The target is Ner, a DNA-binding protein from the Mu-like prophage FluMu. The site in play was a patch of helices and loops that mixes basic, polar and hydrophobic side chains, and the starting design was a helical minibinder of 90 residues.

Target sequence: MTKQRTAKKTALKDWHRADIKAALEKAGWSLRRLAKHHGYSSPTTLTIPLMRPWPKGERIIASAIGRSPAEIWPSRYIEKYSDPIRIASEKALEQEAVCA

Starting design: HSEAEIEKRFDEFINIFADGIGDENEKYKKAFEEKVKKLKLDSSYKKLEKFFKKYEKEDDEDDEEDDEKFLKEFDKLLEELYEEFKKQLQ

Predicted starting complex, target first:
């Protein structure tokens, strides 16, 4: 199941993870150094966006490369635009964070 | 209850978990734990926590072999969790 979804999304011009790592390296980062810079206790946390959608991690990596997340993973952001339920969920989580 | 809808909801569940283990702290973790209890996914949550603890103190430099190991193990774990998640939505 998961492998078929990944293969379909790769066909939508998402960057290959080797290219993402190379772009990070050119910008002076490793995934592990970037994760530690952002306070993650597990240095491998930022490998998650290389396999699955995770908008927060995608923003961190894309910012380090100097690109938008939609340039690196276009397939993930086309679905977000067409899915109002996902947008509402993200807003609800943001609202809860503010209320603290 | 289409397969595509279940997959989308599972992705949202994993995104919330990932947000909770990052530099966002107890607020997101508590919200996620409430959702875990309501969906009866306590076992899956424990497996995710153990998995990330296994990799908690790694080297500072990228290691292609370790990254591939992490991704392969995570992919297998997510397949297992997806089947459990699907059962809970039935």
């Amino acid at each position: 199941m998961t492998k078929q979804r990944t293969a379909k999304k790769t066909a939508l011009k998402d960057w290959h993870r080797a290219d993402i790592k190379a772009a990070l390296e050119k910008a002076g980062w490793s995934l592990r150094r970037l994760a530690k810079h952002h306070g993650y206790s597990s240095p491998t946390t930022l490998t998650i966006p290389l396999m699955r959608p995770w908008p927060k991690g995608e923003r961190i990596i894309a910012s380090a490369i100097g690109r938008s997340p939609a340039e690196i993973w276009p397939s993930r952001y086309i679905e977000k635009y067409s899915d109002p339920i996902r947008i509402a969920s993200e807003k609800a989580l943001e609202q809860e964070a503010v209320c603290a | 209850h289409s397969e595509a809808e279940i997959e989308k909801r599972f992705d949202e569940f994993i995104n919330i978990f990932a947000d909770g283990i990052g530099d966002e702290n107890e607020k997101y973790k508590k919200a996620f734990e409430e959702k875990v209890k309501k969906l009866k996914l306590d076992s899956s949550y424990k497996k995710l926590e153990k998995f990330f603890k296994k990799y908690e103190k790694e080297d500072d430099e990228d290691d292609e072999e370790d990254d591939e190991k992490f991704l392969k193990e995570f992919d297998k774990l997510l397949e297992e969790l997806y089947e459990e998640f699907k059962k809970q939505l039935q």

Every structure and binding effect here came from a prediction model's assessment of the interface, and none was measured. Changes were always made to the binder, and the partners named for each position belong to the target.

The first variant combined D19->S, K27->R and E56->W. D19 had hydrogen-bonded to the target's W54, K27 lay against A100, and E56 against S41. The model said the changes weakened the interface. The tryptophan spread across S41, S42 and P43, but the serine only grazed W54 and the arginine found no steady partner. The lost hydrogen bond may have outweighed the added surface.

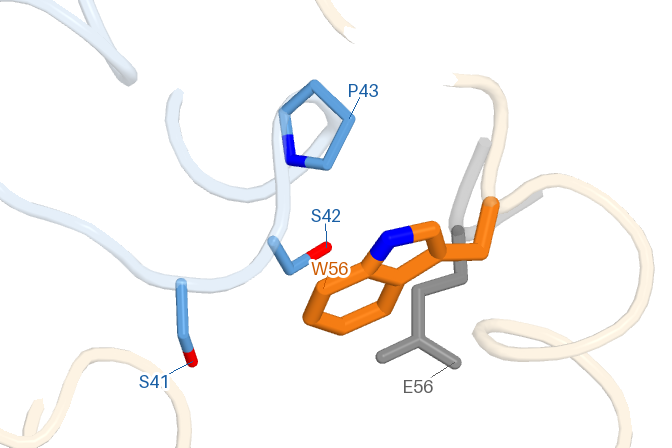
E56->W beside the target's S41, S42 and P43, with the old binder overlaid on the new pose, the old side chain gray, the new one orange and target residues blue. Here and below, any dashes link polar atoms that lie close in one sampled model; the discussion ignores those that don't recur across predictions.

Next came N15->L, I16->M, E24->A and D67->E. N15 had brushed the target's P53, W54 and P55, I16 rested on L93, and E24 had no steady partner. D67, in helix 4, formed salt bridges with K21 and R32 and touched T47. The prediction was a much looser binder than the running best. No reliable pose emerged, so any explanation is tentative, but glutamate's extra carbon may have misplaced a well-paired charge.

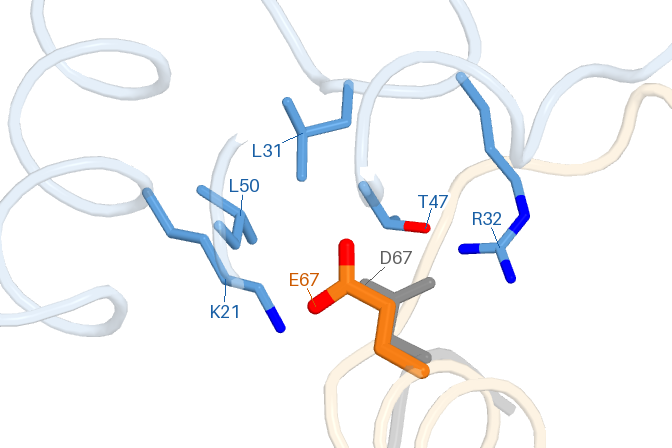
D67->E near the target's K21, R32 and T47, overlaid on the earlier design's pose.

F10->H, F52->L and F74->E replaced phenylalanines that had rested on the target's R52, on I48, and on I48 and M51, respectively. This variant was computed to bind far less favorably, and the model could not place it with confidence. Putting a charge against hydrophobic I48 and M51 was probably costly, and losing the rings may also have unsettled the binder's own core.

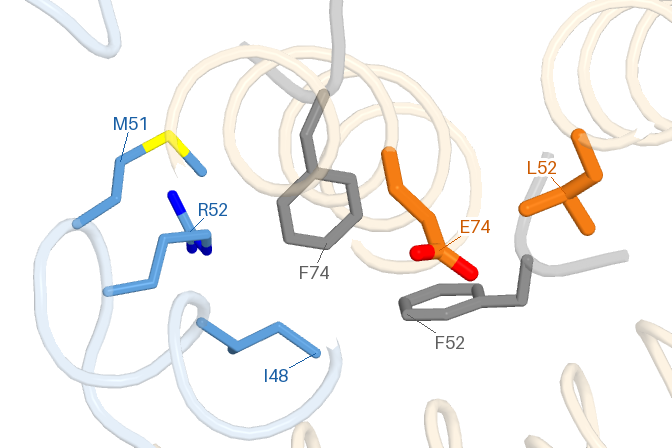
F52->L and F74->E near the target's I48, M51 and R52, overlaid on the earlier design's pose.

Another variant carried D19->W, G22->I and E56->R. D19 had its hydrogen bond to the target's W54, G22 skimmed Y40, and E56 lay on S41. Swapped into the running best, the changes sharply impaired predicted binding. The pose was uncertain, but plausible costs included the missing hydrogen bond, a less flexible loop and a positive charge facing a basic target.

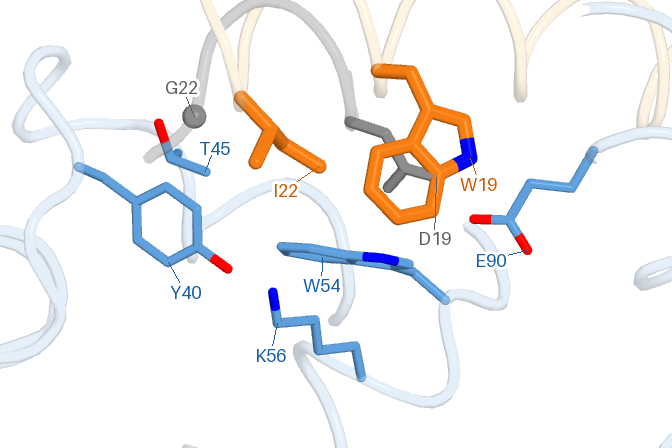
D19->W and G22->I with the target's Y40, T45, W54 and K56.

D23->G, D60->E and E79->D followed. Only D60 had steady contacts, a backbone hydrogen bond to the target's S30 and a salt bridge to K36. The model said the interface held about as well as before, so the changes were not kept. E60 retained the salt bridge without the S30 bond, while G23 made a backbone-to-backbone hydrogen bond with G39, perhaps an even trade.

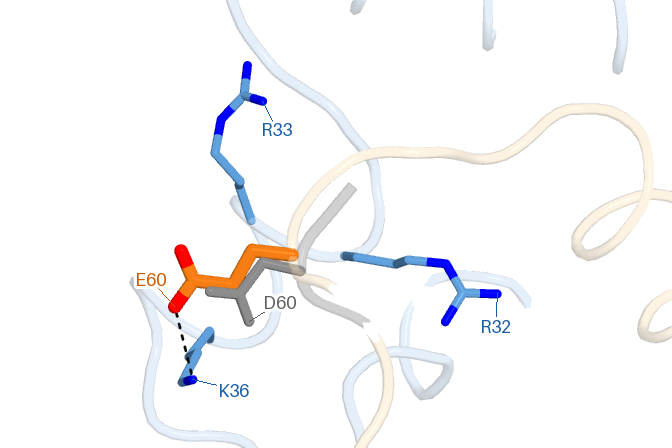
D60->E beside the target's R32, R33 and K36.

The next set was E12->W, D59->W, D60->Q and L78->Y. E12 had grazed the target's R86 and S89, and D59 its R32. D60 paired with K36, and L78 sat on M51 and R52. The binder was predicted to be looser than the running best, with no trustworthy pose. Stripping negative charge from positions facing arginines and lysine is one possible reason.

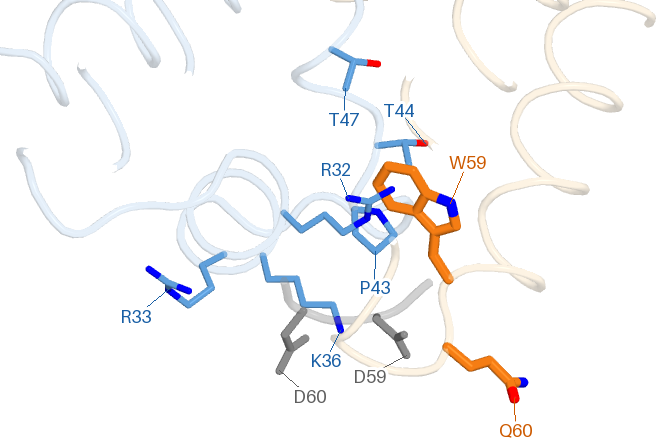
D59->W and D60->Q near the target's R32, K36 and P43, overlaid on the earlier design's pose.

In the variant with K8->R, D11->S, E24->P and Y28->E, K8 had formed a salt bridge with the target's D83 and D11 with R52, while the two loop residues had no steady partners. Simulations predicted that it would bind about as favorably as the running best, which stayed in place. The new arginine only brushed I85, and S11 hydrogen-bonded to R52. Neither salt bridge appeared essential.

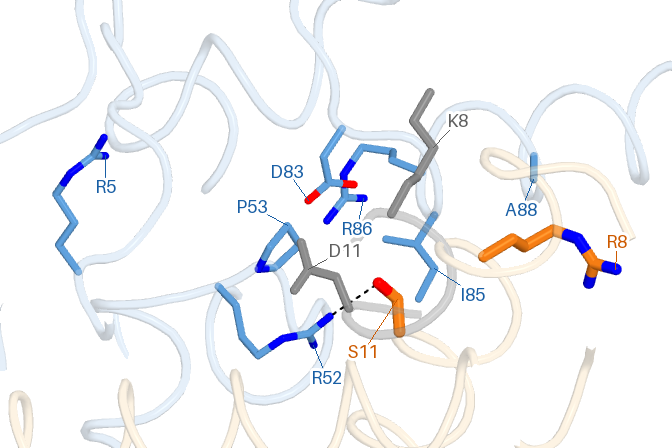
D11->S and K8->R with the target's R52, D83 and I85.

Then came E7->L, Y28->W and Y82->F. E7 had skimmed the target's M1, Y82 lay against it, and Y28 had no regular contact. These changes left predicted binding essentially unaltered and were set aside. W28 reached L93, while L7 and F82 held on to nothing, suggesting that contacts near the target's ends mattered little.

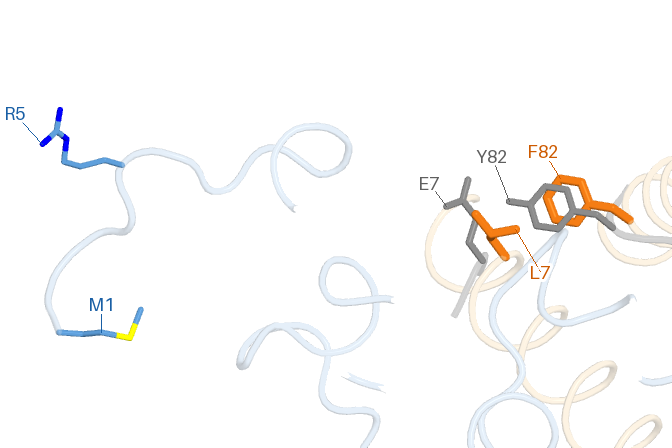
E7->L and Y82->F near the target's M1 and R5.

E7->R and E24->P, at positions with little or no contact, were joined by D62->E. D62 had nestled against the target's S30 and L31, hydrogen-bonded to the backbone of L31 and R32, and formed a salt bridge with R32. The model said the interface was about as strong as before, and the running best stood. E62 merely grazed those residues, so the aspartate's elaborate network seemed dispensable.

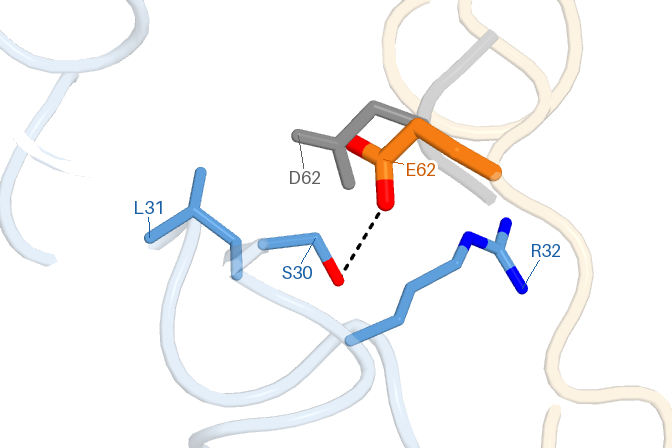
D62->E beside the target's S30, L31 and R32.

The following variant had E12->D, N15->D and D62->V. E12 had lightly touched the target's R86 and S89, N15 the stretch from P53 to P55, and D62 was tied to S30, L31 and R32. The predicted binder was far looser, and its placement unreliable. Valine cannot pair with arginine, and aspartate lacks asparagine's hydrogen-bond donor, but their effects could not be separated.

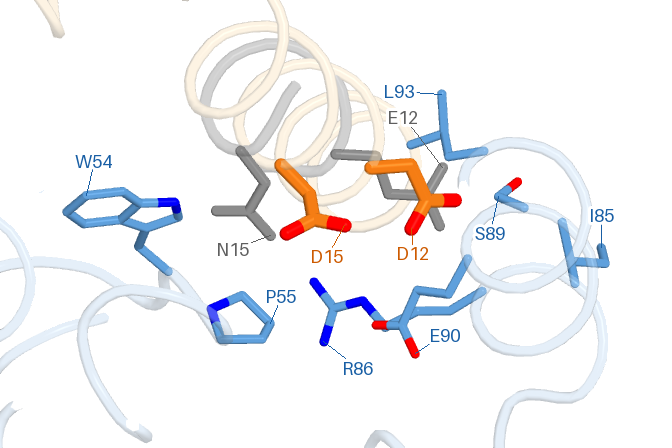
N15->D and E12->D near the target's W54, P55, R86 and S89, overlaid on the earlier design's pose.

E7->G, D11->S, E12->R and F52->A came together. E7 and E12 had made glancing contacts with the target's M1 and with R86 and S89, D11 paired with R52, and F52 covered I48. The variant was predicted to bind less favorably and had no dependable pose. D11->S had been tolerated earlier, which cast more suspicion on the lost ring, a helix-loosening glycine or an arginine near R86.

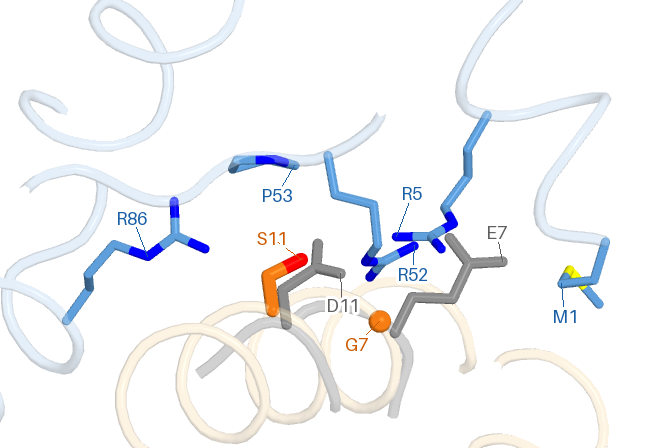
D11->S and E7->G near the target's M1, R5 and R52, overlaid on the earlier design's pose.

Next were D11->S, D23->G, D66->E and D75->A. D11 had its salt bridge to the target's R52, D23 no steady partner, D66 a faint contact with R32, and D75 a seat against M51. The changes boosted predicted binding, and this became the running best. G23 again bonded to the backbone of G39, while S11, E66 and A75 only brushed R52, R32 and M51. D11->S and D23->G had each appeared in neutral variants, so removing a charge beside hydrophobic M51 is an appealing explanation, though it was not isolated.

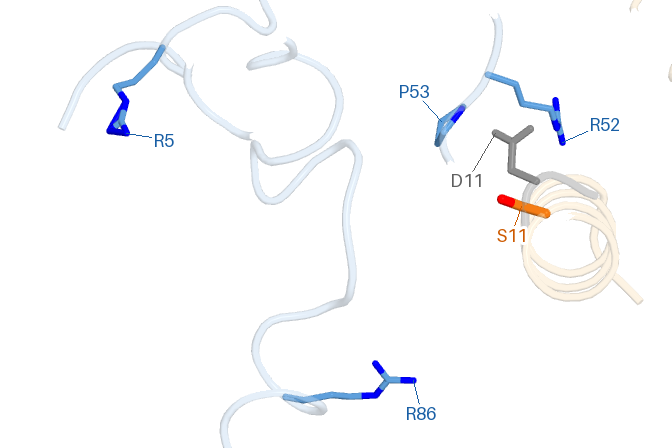
D11->S with the target's R52, P53 and R86.

Onto that design went E7->L, E58->A, D62->E and F74->Y. E7 had no steady contact, and E58 formed a salt bridge with the target's R32. D62 was linked to S30, L31 and R32, and F74 lay on I48 and M51. The model said the interface strengthened, and all four changes were carried forward.

The pose shifted. A58 settled on P43, E62 retained contact with S30, and Y74 still covered I48 and M51. The backbones of the binder's D59 and E61 gained hydrogen bonds to R32, and E56 gained one to S41, while D67 lost K21. A better-seated loop may have more than repaid the lost salt bridges.

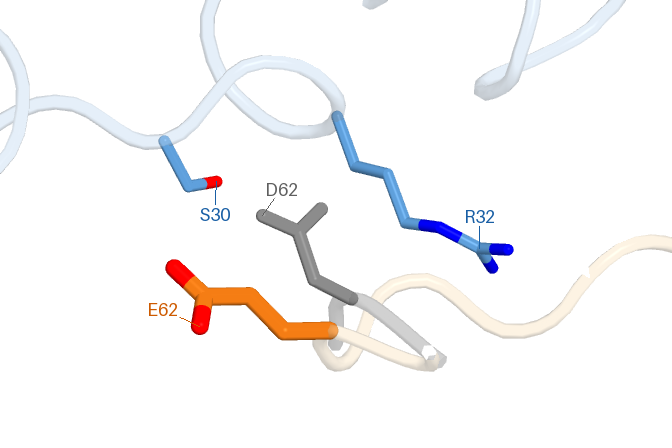
D62->E beside the target's S30 and R32, with the old binder overlaid on the new pose.

E12->D, Y28->P and D59->S came next. Of these, only D59 had a steady contact, a backbone hydrogen bond to the target's R32. The binder was predicted to be tighter, and it became the running best. S59 kept that bond, which needs no particular side chain, and the other two still had no partner. The contacts did not explain the gain.

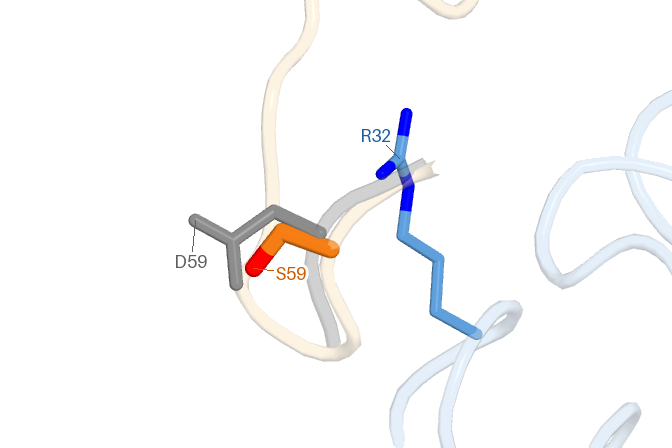
D59->S beside the target's R32.

Another variant combined N15->D, D19->E, E61->Q and Y74->F. By now N15 hydrogen-bonded to the target's R52 and leaned on W54, while D19 hydrogen-bonded to W54 and held K56 through packing and a backbone bond. E61's backbone bonded to R32, and Y74 covered I48 and M51. In simulations of the complex, predicted binding was far less favorable. Q61 and F74 preserved their contacts, but D15 only grazed W54, and E19 traded its hydrogen bonds for a salt bridge with K56. Helix 1 apparently depended more on precise geometry than on charge.

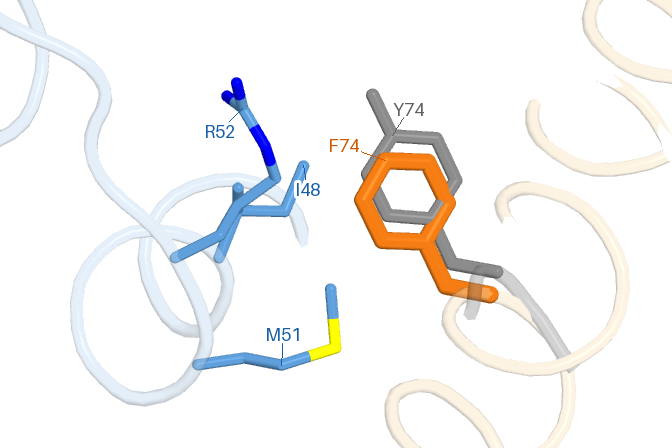
Y74->F against the target's I48, M51 and R52.

F52->H, E56->D, E61->D and F70->Y were tried together. F52 had rested on the target's T45 and I48, E56 on S41, and F70 on T44 and I48, with E61 bonded to R32 through its backbone. The changes impaired predicted binding. D56, D61 and Y70 kept their partners, but H52 only skimmed S42 and I48. A smaller, more polar ring probably covered this patch poorly.

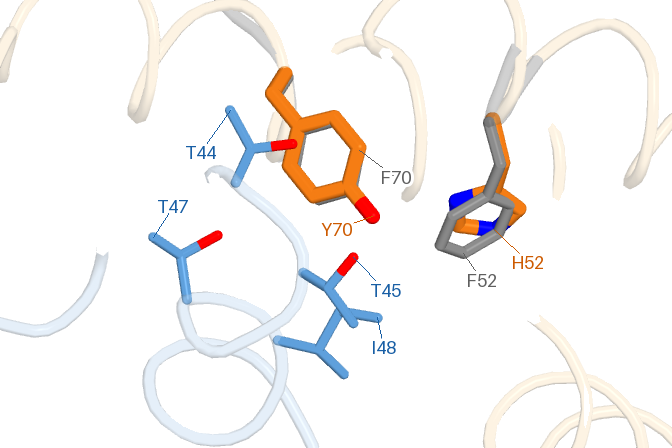
F70->Y and F52->H with the target's T44, T45 and I48, the old binder overlaid on the new pose.

Then came I14->D, A18->K, A58->L and E66->W. I14 had brushed the target's R52, A18 sat on W54, A58 on P43, and E66 formed a salt bridge with R32. The model said the interface weakened greatly. K18 reached I48 and W54 but brought its positive charge close to R52, which lost its bond to the binder's N15. L58 moved onto R32, and W66 gave up the salt bridge. Repulsion and lost pairing likely outweighed new salt bridges to R17 and K21.

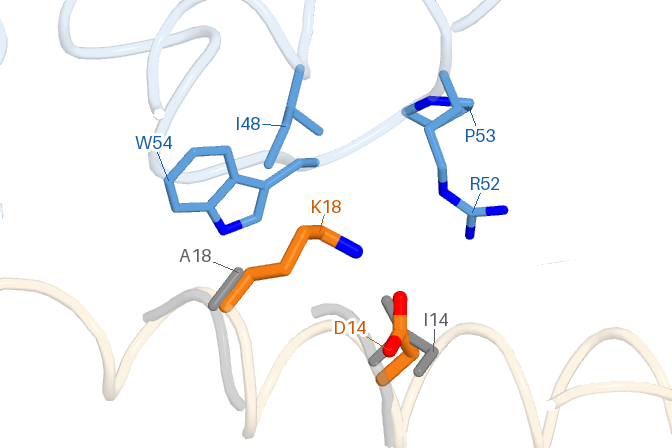
A18->K and I14->D with the target's I48, R52 and W54.

In the variant with A18->S, D19->F, A58->L and D60->N, the alanines had rested on the target's W54 and P43, D19 had gripped W54 and K56, and D60 had paired with K36. The binder was expected to be much looser than the running best. S18 and L58 held their places, but F19 lost the hydrogen bonds and neutral N60 lost the salt bridge. Those polar losses were the likeliest cause.

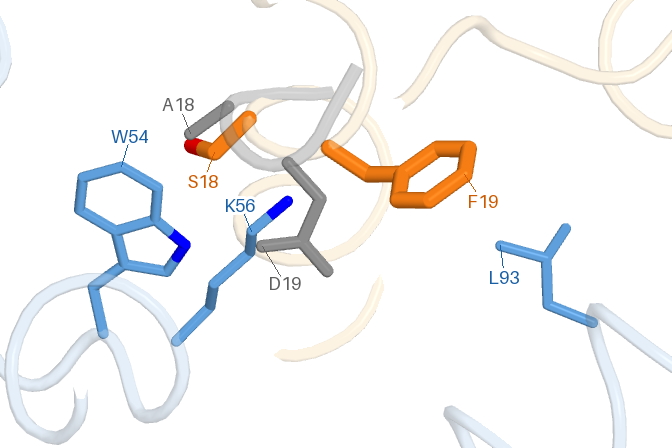
D19->F and A18->S with the target's W54, K56 and L93, the old binder overlaid on the new pose.

N25->Q came with three changes in helix 4: L71->D, A75->P and L78->D. N25 had grazed the target's K56, L71 lay on T47 and M51, A75 on M51, and L78 lightly touched M51 and R52. Simulations predicted that the variant would bind far less favorably. D71 and D78 formed salt bridges with K21 and R52, and P75 stayed on M51, but the binder's N15 lost R52 and I21 lost Y40. The new charges probably could not replace hydrophobic packing, and proline may have distorted the helix.

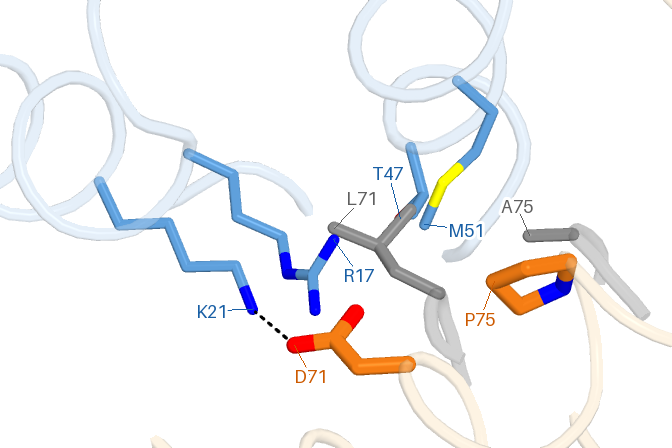
L71->D and A75->P with the target's K21, T47 and M51, the old binder overlaid on the new pose.

The best design overall carried E7->L, D11->S, E12->D, D23->G, Y28->P, E58->A, D59->S, D62->E, D66->E, F74->Y and D75->A. It was predicted to bind far better than the start, with a confidently modelled interface.

Final design: HSEAEILKRFSDFINIFADGIGGENEKPKKAFEEKVKKLKLDSSYKKLEKFFKKYEKASDEEDEEEDEKFLKEYAKLLEELYEEFKKQLQ

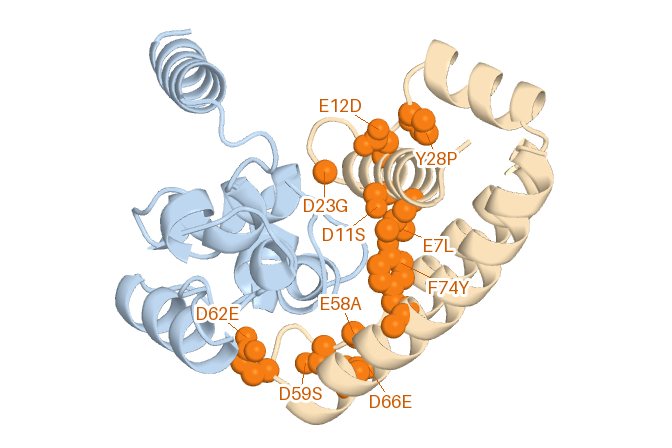
The whole final complex, with the target pale blue, the binder pale orange and side chains that differ from the start as orange spheres.

Because changes always came in groups, the lessons for single positions are inferences. The predictions favor hydrophobic cover for the target's T44, T45, T47, I48 and M51, supplied by the binder's F52, F70, L71, Y74 and a small, uncharged A75. In helix 1, they favor N15 hydrogen-bonded to R52, a compact A18 on W54, and D19 bonded to W54 and K56. Every variant that replaced N15, D19 or F52 was predicted to bind worse.

At the target's R32 and K36, the predictions favor acidic side chains at binder positions 60, 66 and 67, along with backbone hydrogen bonds from 59 and 61 and a small residue at 58 against P43. They disfavor charges on the hydrophobic face of helix 4, proline within it, and a positive side chain near the target's R52. Basic as this target is, new salt bridges did not rescue predicted binding when packing or well-placed hydrogen bonds were lost.